# Shaping a nanobody against an antibiotic biosynthesis monooxygenase

The target, a bacterial antibiotic biosynthesis monooxygenase: MPVVRISKGRFDIANASDAERLLLESERALRSALTALPGLLHYYVGIDRVHGALTNVSVWASLEDAHRMDTLPQMLAQRPILEAAGISFEPITNHETLWTITP

The starting nanobody: QVQLQESGGGLVQAGGSLRLSCAGSGRISDILFVAWFRQAPGKEREFVSSILWDEGETVYRDSVKGRFTIARDNAANAVYLQMNSLKPEDTAVYYCAAITYRSYKTYWGQGTQVTVSS

The site is largely helical, centred on the target stretch from Asp70 to Glu83. Target Pro73, Leu76, Ala77 and Pro80 offer a nonpolar surface to the nanobody's CDR loops and framework, while nanobody Glu44 forms a salt bridge with target Arg21. Numbering is sequential along each chain, not an antibody scheme.

Every structure and binding effect here is computed, not measured. Each step makes substitutions in the nanobody and compares the variant with the working design, the best so far.

## 1. I99V/Y104F

In CDR3, Ile99 rests on target Leu76 and Pro80. Tyr104 touches target Leu76 and Arg79 and hydrogen-bonds to Arg79 and the Asp70 backbone. How would I99V/Y104F change engagement with the target?

Result: Predicted engagement weakens sharply, and the variant cannot be placed reliably. Losing a methyl group and a hydroxyl together may loosen CDR3's hold, so we keep the starting design.

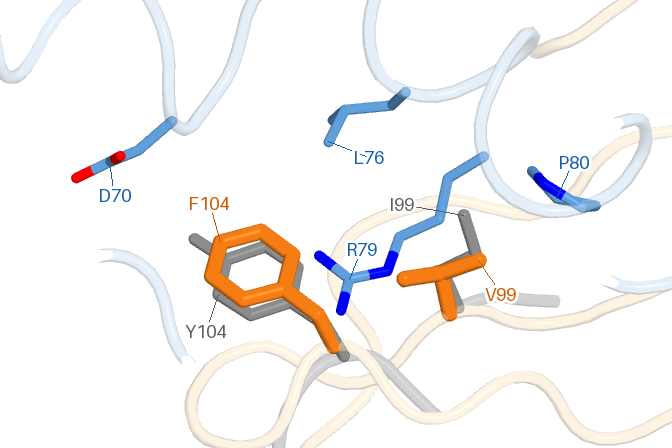
Y104F and I99V near target Asp70, Leu76, Arg79 and Pro80, with old side chains gray, new ones orange and target residues blue. The close-ups each come from a single predicted structure, whose polar contacts are dashed; the text counts only contacts that most of the models share.

## 2. S50V/I99Y

Ser50 in CDR2 only grazes target Pro73, while Ile99 meets target Leu76 and Pro80. Which direction does binding move with S50V/I99Y?

Result: Far downward in the prediction, with no dependable binding geometry. Tyrosine may be too bulky against the helix, though Val50 could also be responsible.

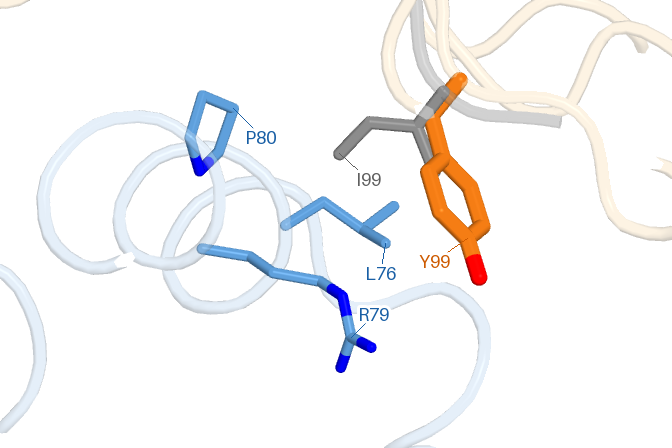
I99Y, overlaid on the earlier pose, near target Leu76, Arg79 and Pro80.

## 3. I28T/I99V

Ile28 in CDR1 has no lasting target contact, whereas Ile99 lies on target Leu76 and Pro80. Does I28T/I99V make the nanobody bind better?

Result: No, it is predicted to bind much worse, and its placement is uncertain. Valine may cover too little of the helix in this setting, or Thr28 may disturb CDR1.

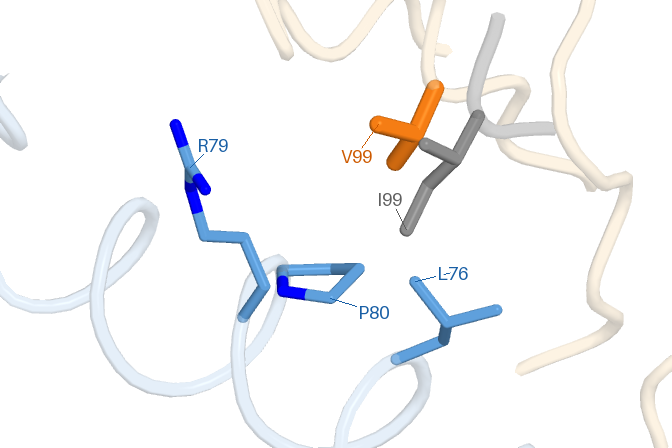
I99V beside target Leu76, Arg79 and Pro80.

## 4. F33I/I99L

Phe33 in CDR1 spans target Pro73, Leu76 and Ala77, and Ile99 continues the cover to target Pro80. What is the expected affinity change for F33I/I99L?

Result: A large predicted decrease, with no trustworthy complex. Both replacements are hydrophobic, which suggests that shape matters too: one loses a flat ring and the other moves a branch point.

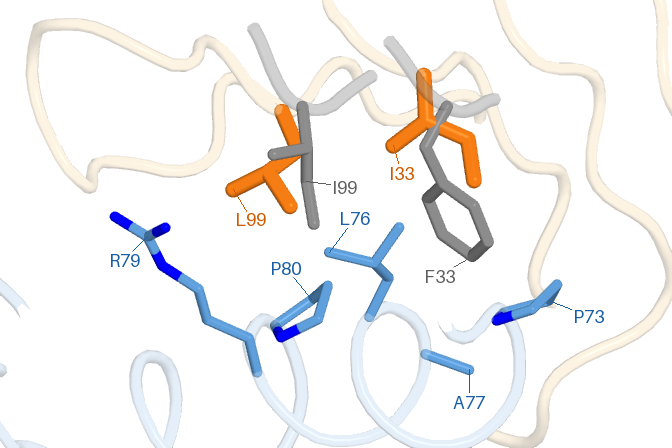
I99L and F33I with target Pro73, Leu76, Ala77, Arg79 and Pro80.

## 5. Y104F/T106S

Tyr104 lies against target Leu76 and Arg79, with hydrogen bonds to Arg79 and the Asp70 backbone. Thr106, also in CDR3, touches target Pro80 and hydrogen-bonds to Glu83. How would Y104F/T106S change engagement?

Result: Modelled engagement strengthens, and this becomes the working design. Phe104 gives up the hydrogen bonds and nestles against target Asp70, Leu76 and Ile92. Ser106 keeps its predecessor's contacts and adds a backbone hydrogen bond to target Glu83.

Around target Pro80, nanobody Ala97 gains contact, Trp108 hydrogen-bonds to the proline's backbone, and Phe37 loses touch. The smaller serine may let CDR3 settle closer. Since Y104F also appeared in step 1, its effect seems to depend on its partner.

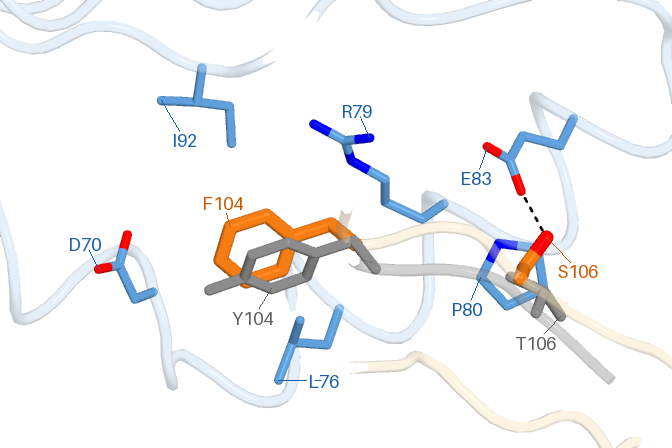
Y104F and T106S with target Asp70, Leu76, Arg79, Pro80, Glu83 and Ile92.

## 6. F33A/I99L

Phe33 covers target Pro73, Leu76 and Ala77, and Ile99 now reaches target Leu76, Arg79 and Pro80. Which way does binding move with F33A/I99L?

Result: Steeply downward in the model, which finds no convincing arrangement. Alanine probably leaves a gap where the ring lay, and Leu99 may add to the loss.

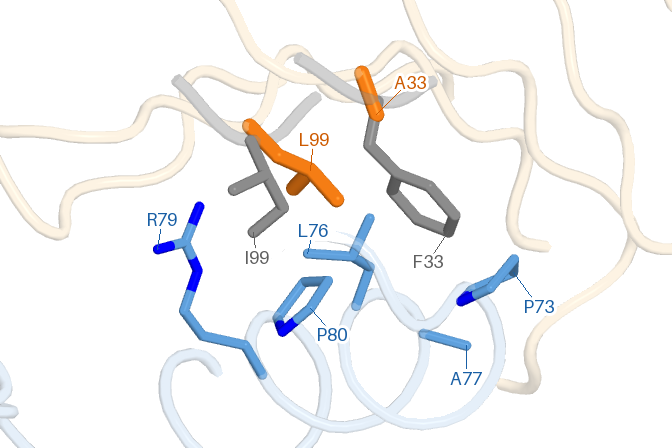
I99L and F33A near target Pro73, Leu76, Ala77, Arg79 and Pro80.

## 7. F33W/S50D

Phe33 sits on target Pro73, Leu76 and Ala77, while Ser50 brushes that same proline. Does F33W/S50D improve binding?

Result: No, predicted binding is much worse. Trp33 keeps target Leu76 and Ala77 but trades Pro73 for Pro80, and Asp50 still only skims Pro73. Nanobody Phe104 loses target Asp70, and Trp108 loses its hydrogen bond. The larger ring may shift the fit, and aspartate puts an unpaired charge beside a nonpolar surface.

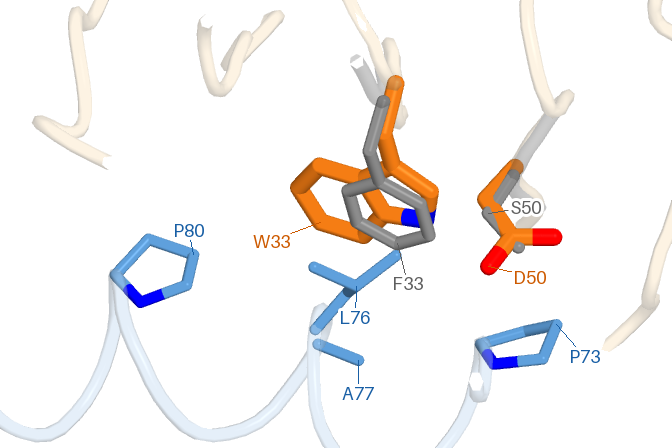
F33W and S50D with target Pro73, Leu76, Ala77 and Pro80.

## 8. F33I/S50M

Again Phe33 starts on target Pro73, Leu76 and Ala77, with Ser50 at the fringe of Pro73. What affinity change should we expect from F33I/S50M?

Result: A large computed decrease, without a reliable docking position. A longer side chain at 50 apparently cannot make up for the missing ring, and may itself crowd the interface.

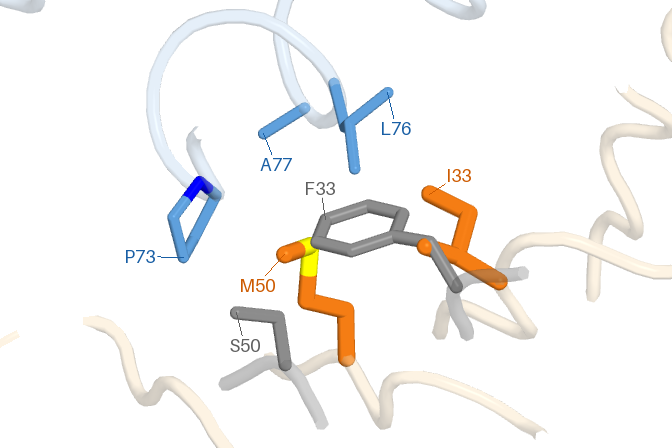
F33I and S50M beside target Pro73, Leu76 and Ala77.

## 9. F33W/L52M

Leu52 in CDR2 shares target Pro73 with Phe33, whose ring also meets target Leu76 and Ala77. How would F33W/L52M alter engagement?

Result: It greatly weakens predicted engagement and leaves the complex unresolved. Tryptophan has now fared poorly with different partners, hinting that an aromatic ring must also be the appropriate size.

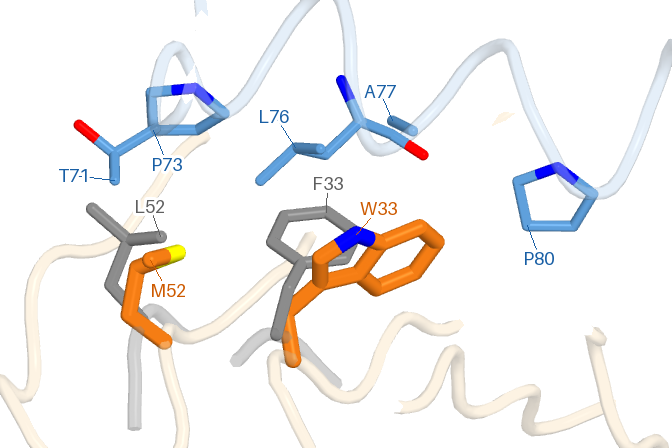
F33W and L52M near target Thr71, Pro73, Leu76, Ala77 and Pro80.

## 10. I99L/S103K

Ile99 contacts target Leu76, Arg79 and Pro80, and Ser103 in CDR3 lightly touches Arg79. Which direction does binding take with I99L/S103K?

Result: Far downward, by prediction. Leu99 keeps target Leu76 and Arg79 but misses Pro80, and Lys103 finds no steady partner. Nanobody Leu52 loses target Pro73, and Phe104 loses target Asp70. Leucine's branching may suit the proline poorly, while the arginine may repel lysine.

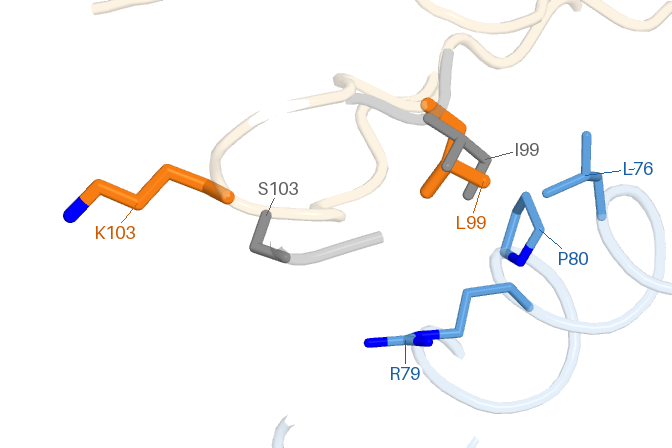
I99L and S103K with target Leu76, Arg79 and Pro80.

## 11. S103Q/F104H

Ser103 skims target Arg79, and Phe104 lies against target Asp70, Leu76 and Ile92. Does S103Q/F104H give better binding?

Result: No, computed binding falls sharply and no credible pose emerges. The smaller, more polar histidine is probably a poor match for the leucine and isoleucine, though Gln103 may contribute.

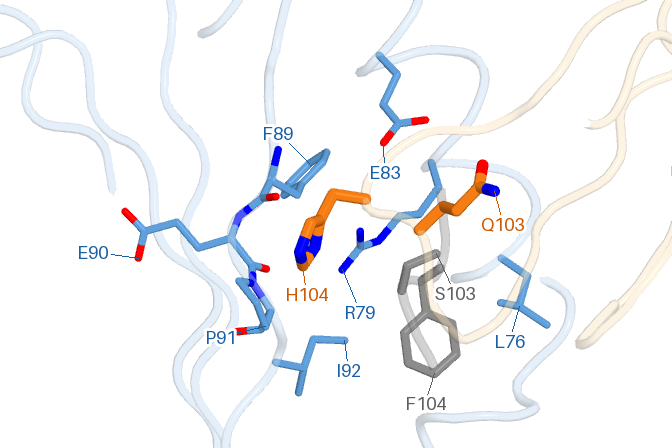
F104H and S103Q, overlaid on the earlier pose, near target Leu76, Arg79, Glu83, Phe89, Glu90, Pro91 and Ile92.

## 12. W53L/S103T

Trp53 in CDR2 makes no consistent target contact, and Ser103 only grazes target Arg79. What is the expected affinity change for W53L/S103T?

Result: A predicted increase, so both substitutions enter the working design. Leu53 also lacks a steady contact, and Thr103 remains at the fringe of target Arg79. The contacts do not explain the gain, and we cannot credit either substitution alone.

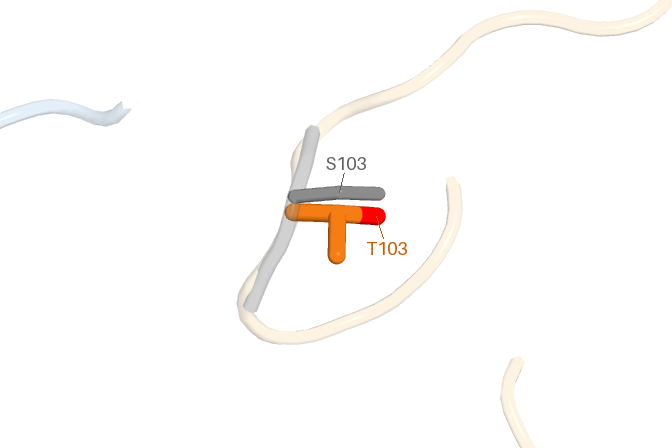
S103T, with no target residue close enough to be drawn.

## 13. L32R/S50I

Leu32 in CDR1 leans on target Leu76, and Ser50 has slight contact with target Pro73. How would L32R/S50I change engagement?

Result: Modelled engagement weakens greatly. Arg32 leaves target Leu76 and merely brushes Asp70 and Thr71, while Ile50 settles on target Pro73 and Ala77. Nanobody Phe33 loses those same residues and shifts toward target Pro80, and Phe37 loses Ala77 too. Despite new contacts for nanobody Leu52 and Val59, isoleucine seems to displace a better fit, and arginine sacrifices a hydrophobic pairing.

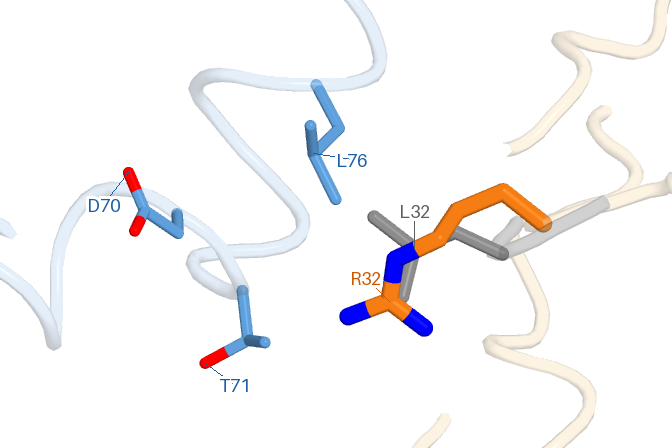
L32R near target Asp70, Thr71 and Leu76.

## 14. F33I/L52K

Phe33 covers target Pro73, Leu76 and Ala77, and Leu52 now touches target Thr71 and Pro73. Which way does binding go with F33I/L52K?

Result: Sharply downward in the prediction, with no secure placement. Removing the ring and introducing a charge probably erodes the nonpolar cover over target Pro73.

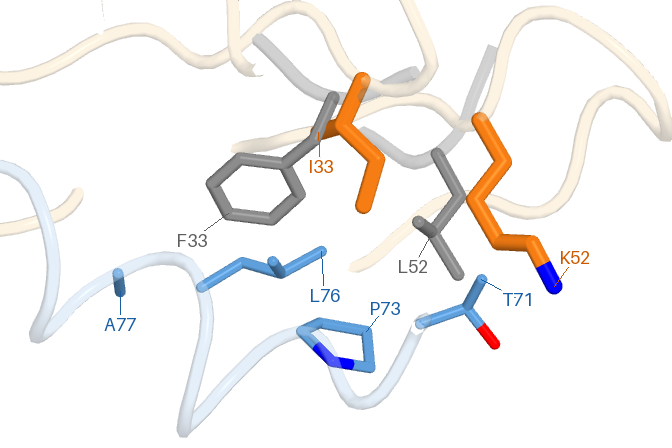
F33I and L52K with target Thr71, Pro73, Leu76 and Ala77.

## 15. A97V/I99W

Ala97 in CDR3 touches target Pro80, and Ile99 now lies on target Arg79 and Pro80. Does A97V/I99W make the nanobody bind better?

Result: No, predicted binding is far poorer. Val97 keeps target Pro80, but Trp99 abandons its predecessor's partners for target Leu76. Nanobody Leu32, Phe37 and Phe104 lose target Leu76, Ala77 and Asp70, respectively. New contacts form elsewhere, yet the added bulk seems to push the interface out of register.

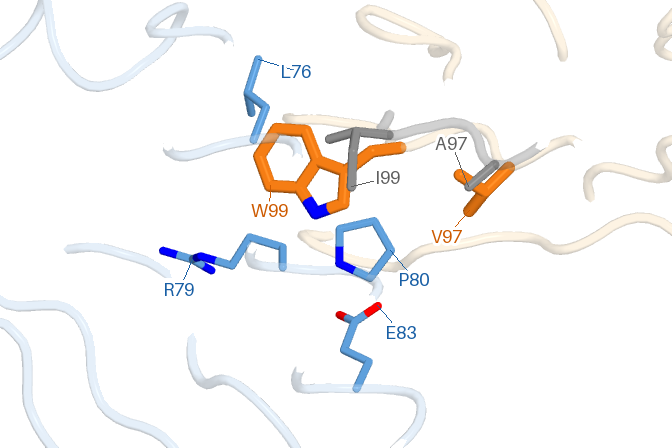
I99W and A97V near target Leu76, Arg79, Pro80 and Glu83.

## 16. F33Y/S106D

Phe33 rests on target Pro73, Leu76 and Ala77. Ser106 touches target Pro80 and hydrogen-bonds to Glu83. What affinity change is expected for F33Y/S106D?

Result: A large modelled decrease, and the geometry is uncertain. Aspartate would face the like charge of target Glu83, and tyrosine's hydroxyl may have no room.

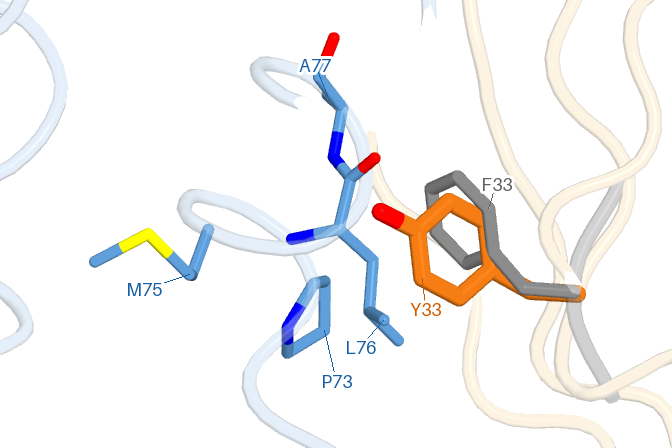
F33Y, overlaid on the earlier pose, near target Pro73, Met75, Leu76 and Ala77.

## 17. A97D/T103R

Ala97 sits against target Pro80, and Thr103 brushes target Arg79. How would A97D/T103R affect engagement?

Result: Predicted engagement drops steeply, with no dependable complex. Aspartate would likely bury a charge against the proline, and arginine would approach another arginine.

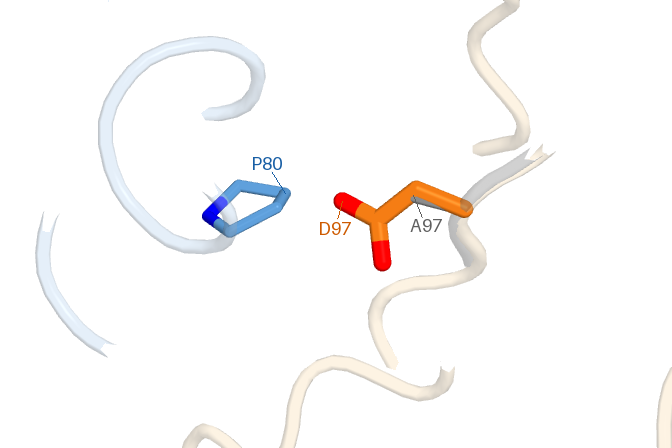
A97D, overlaid on the earlier pose, beside target Pro80.

## 18. I99V/T100I

Ile99 contacts target Arg79 and Pro80, while its CDR3 neighbour Thr100 has no regular target partner. Which direction does binding move with I99V/T100I?

Result: Upward in the prediction, and the pair joins the working design. Val99 keeps only target Pro80, and Ile100 makes no steady contact. Nanobody Phe37 regains target Pro80 and Phe104 reaches target Arg79, although Trp108 loses target Ile81.

Valine may make room for its neighbours. However, I99V was part of large predicted losses in steps 1 and 3, so any benefit seems to depend on Ile100 or the substitutions already adopted.

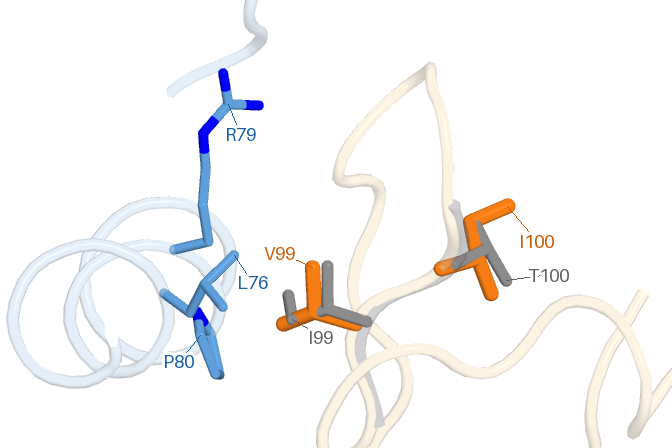
I99V and T100I near target Leu76, Arg79 and Pro80.

## 19. T103E/S106K

Thr103 skims target Arg79, and Ser106 touches target Pro80 while hydrogen-bonding to Glu83. Does T103E/S106K improve binding?

Result: No, computed binding is much worse, and the variant cannot be positioned with confidence. Each new charge looks complementary to its target neighbour, but lysine may be too long for the close fit that serine makes.

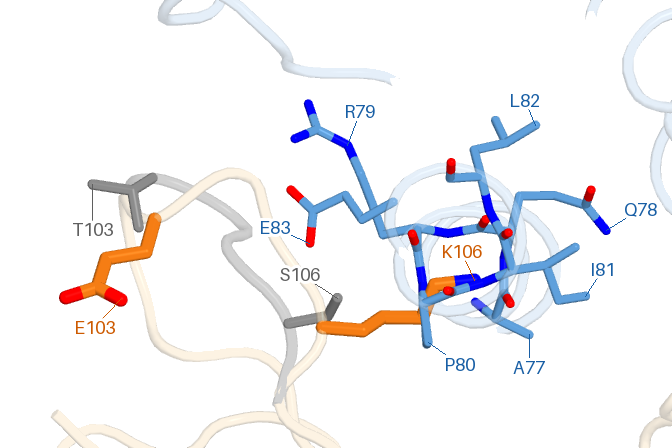
S106K and T103E, overlaid on the earlier pose, near target residues Ala77 through Glu83.

## What this target wants

The best design comes from step 18: QVQLQESGGGLVQAGGSLRLSCAGSGRISDILFVAWFRQAPGKEREFVSSILLDEGETVYRDSVKGRFTIARDNAANAVYLQMNSLKPEDTAVYYCAAVIYRTFKSYWGQGTQVTVSS

It carries W53L/I99V/T100I/S103T/Y104F/T106S. It is predicted to bind far better than the starting nanobody, and its modelled interface is confident.

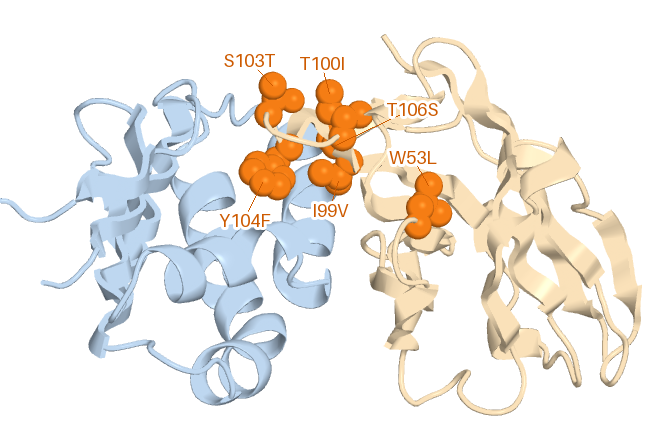
The final complex, with the target pale blue, the nanobody pale orange and side chains that differ from the start as orange spheres.

The predictions favor a close, nonpolar fit along the target helix. Keep nanobody Phe33 across target Pro73, Leu76 and Ala77, with Leu32 on Leu76 and a small serine at 50. Framework Phe37 and Phe47 share target Ala77, while CDR2's Leu52, Glu57 and Val59 cover the end near target Thr71 and Pro73. Nanobody Glu44 retains its salt bridge to target Arg21, despite nearby Glu25.

In CDR3, the predictions favor compact side chains around target Pro80: alanine at 97 and, in the final context, valine at 99, flanked by framework Phe37 and Trp108. They also favor phenylalanine at 104, reaching target Leu76, Arg79 and Ile92, and serine at 106 to hydrogen-bond with Glu83. Position 103 does best with a small, neutral residue. Leu53 and Ile100 accompany gains without steady target contacts, so their roles remain unclear.

The predictions argue against replacing Phe33, enlarging 50 or 97, placing leucine or an aromatic at 99, and adding charge at 32, 50, 52, 97, 103 or 106. Because every substitution came with a partner, these preferences are inferences from pairs.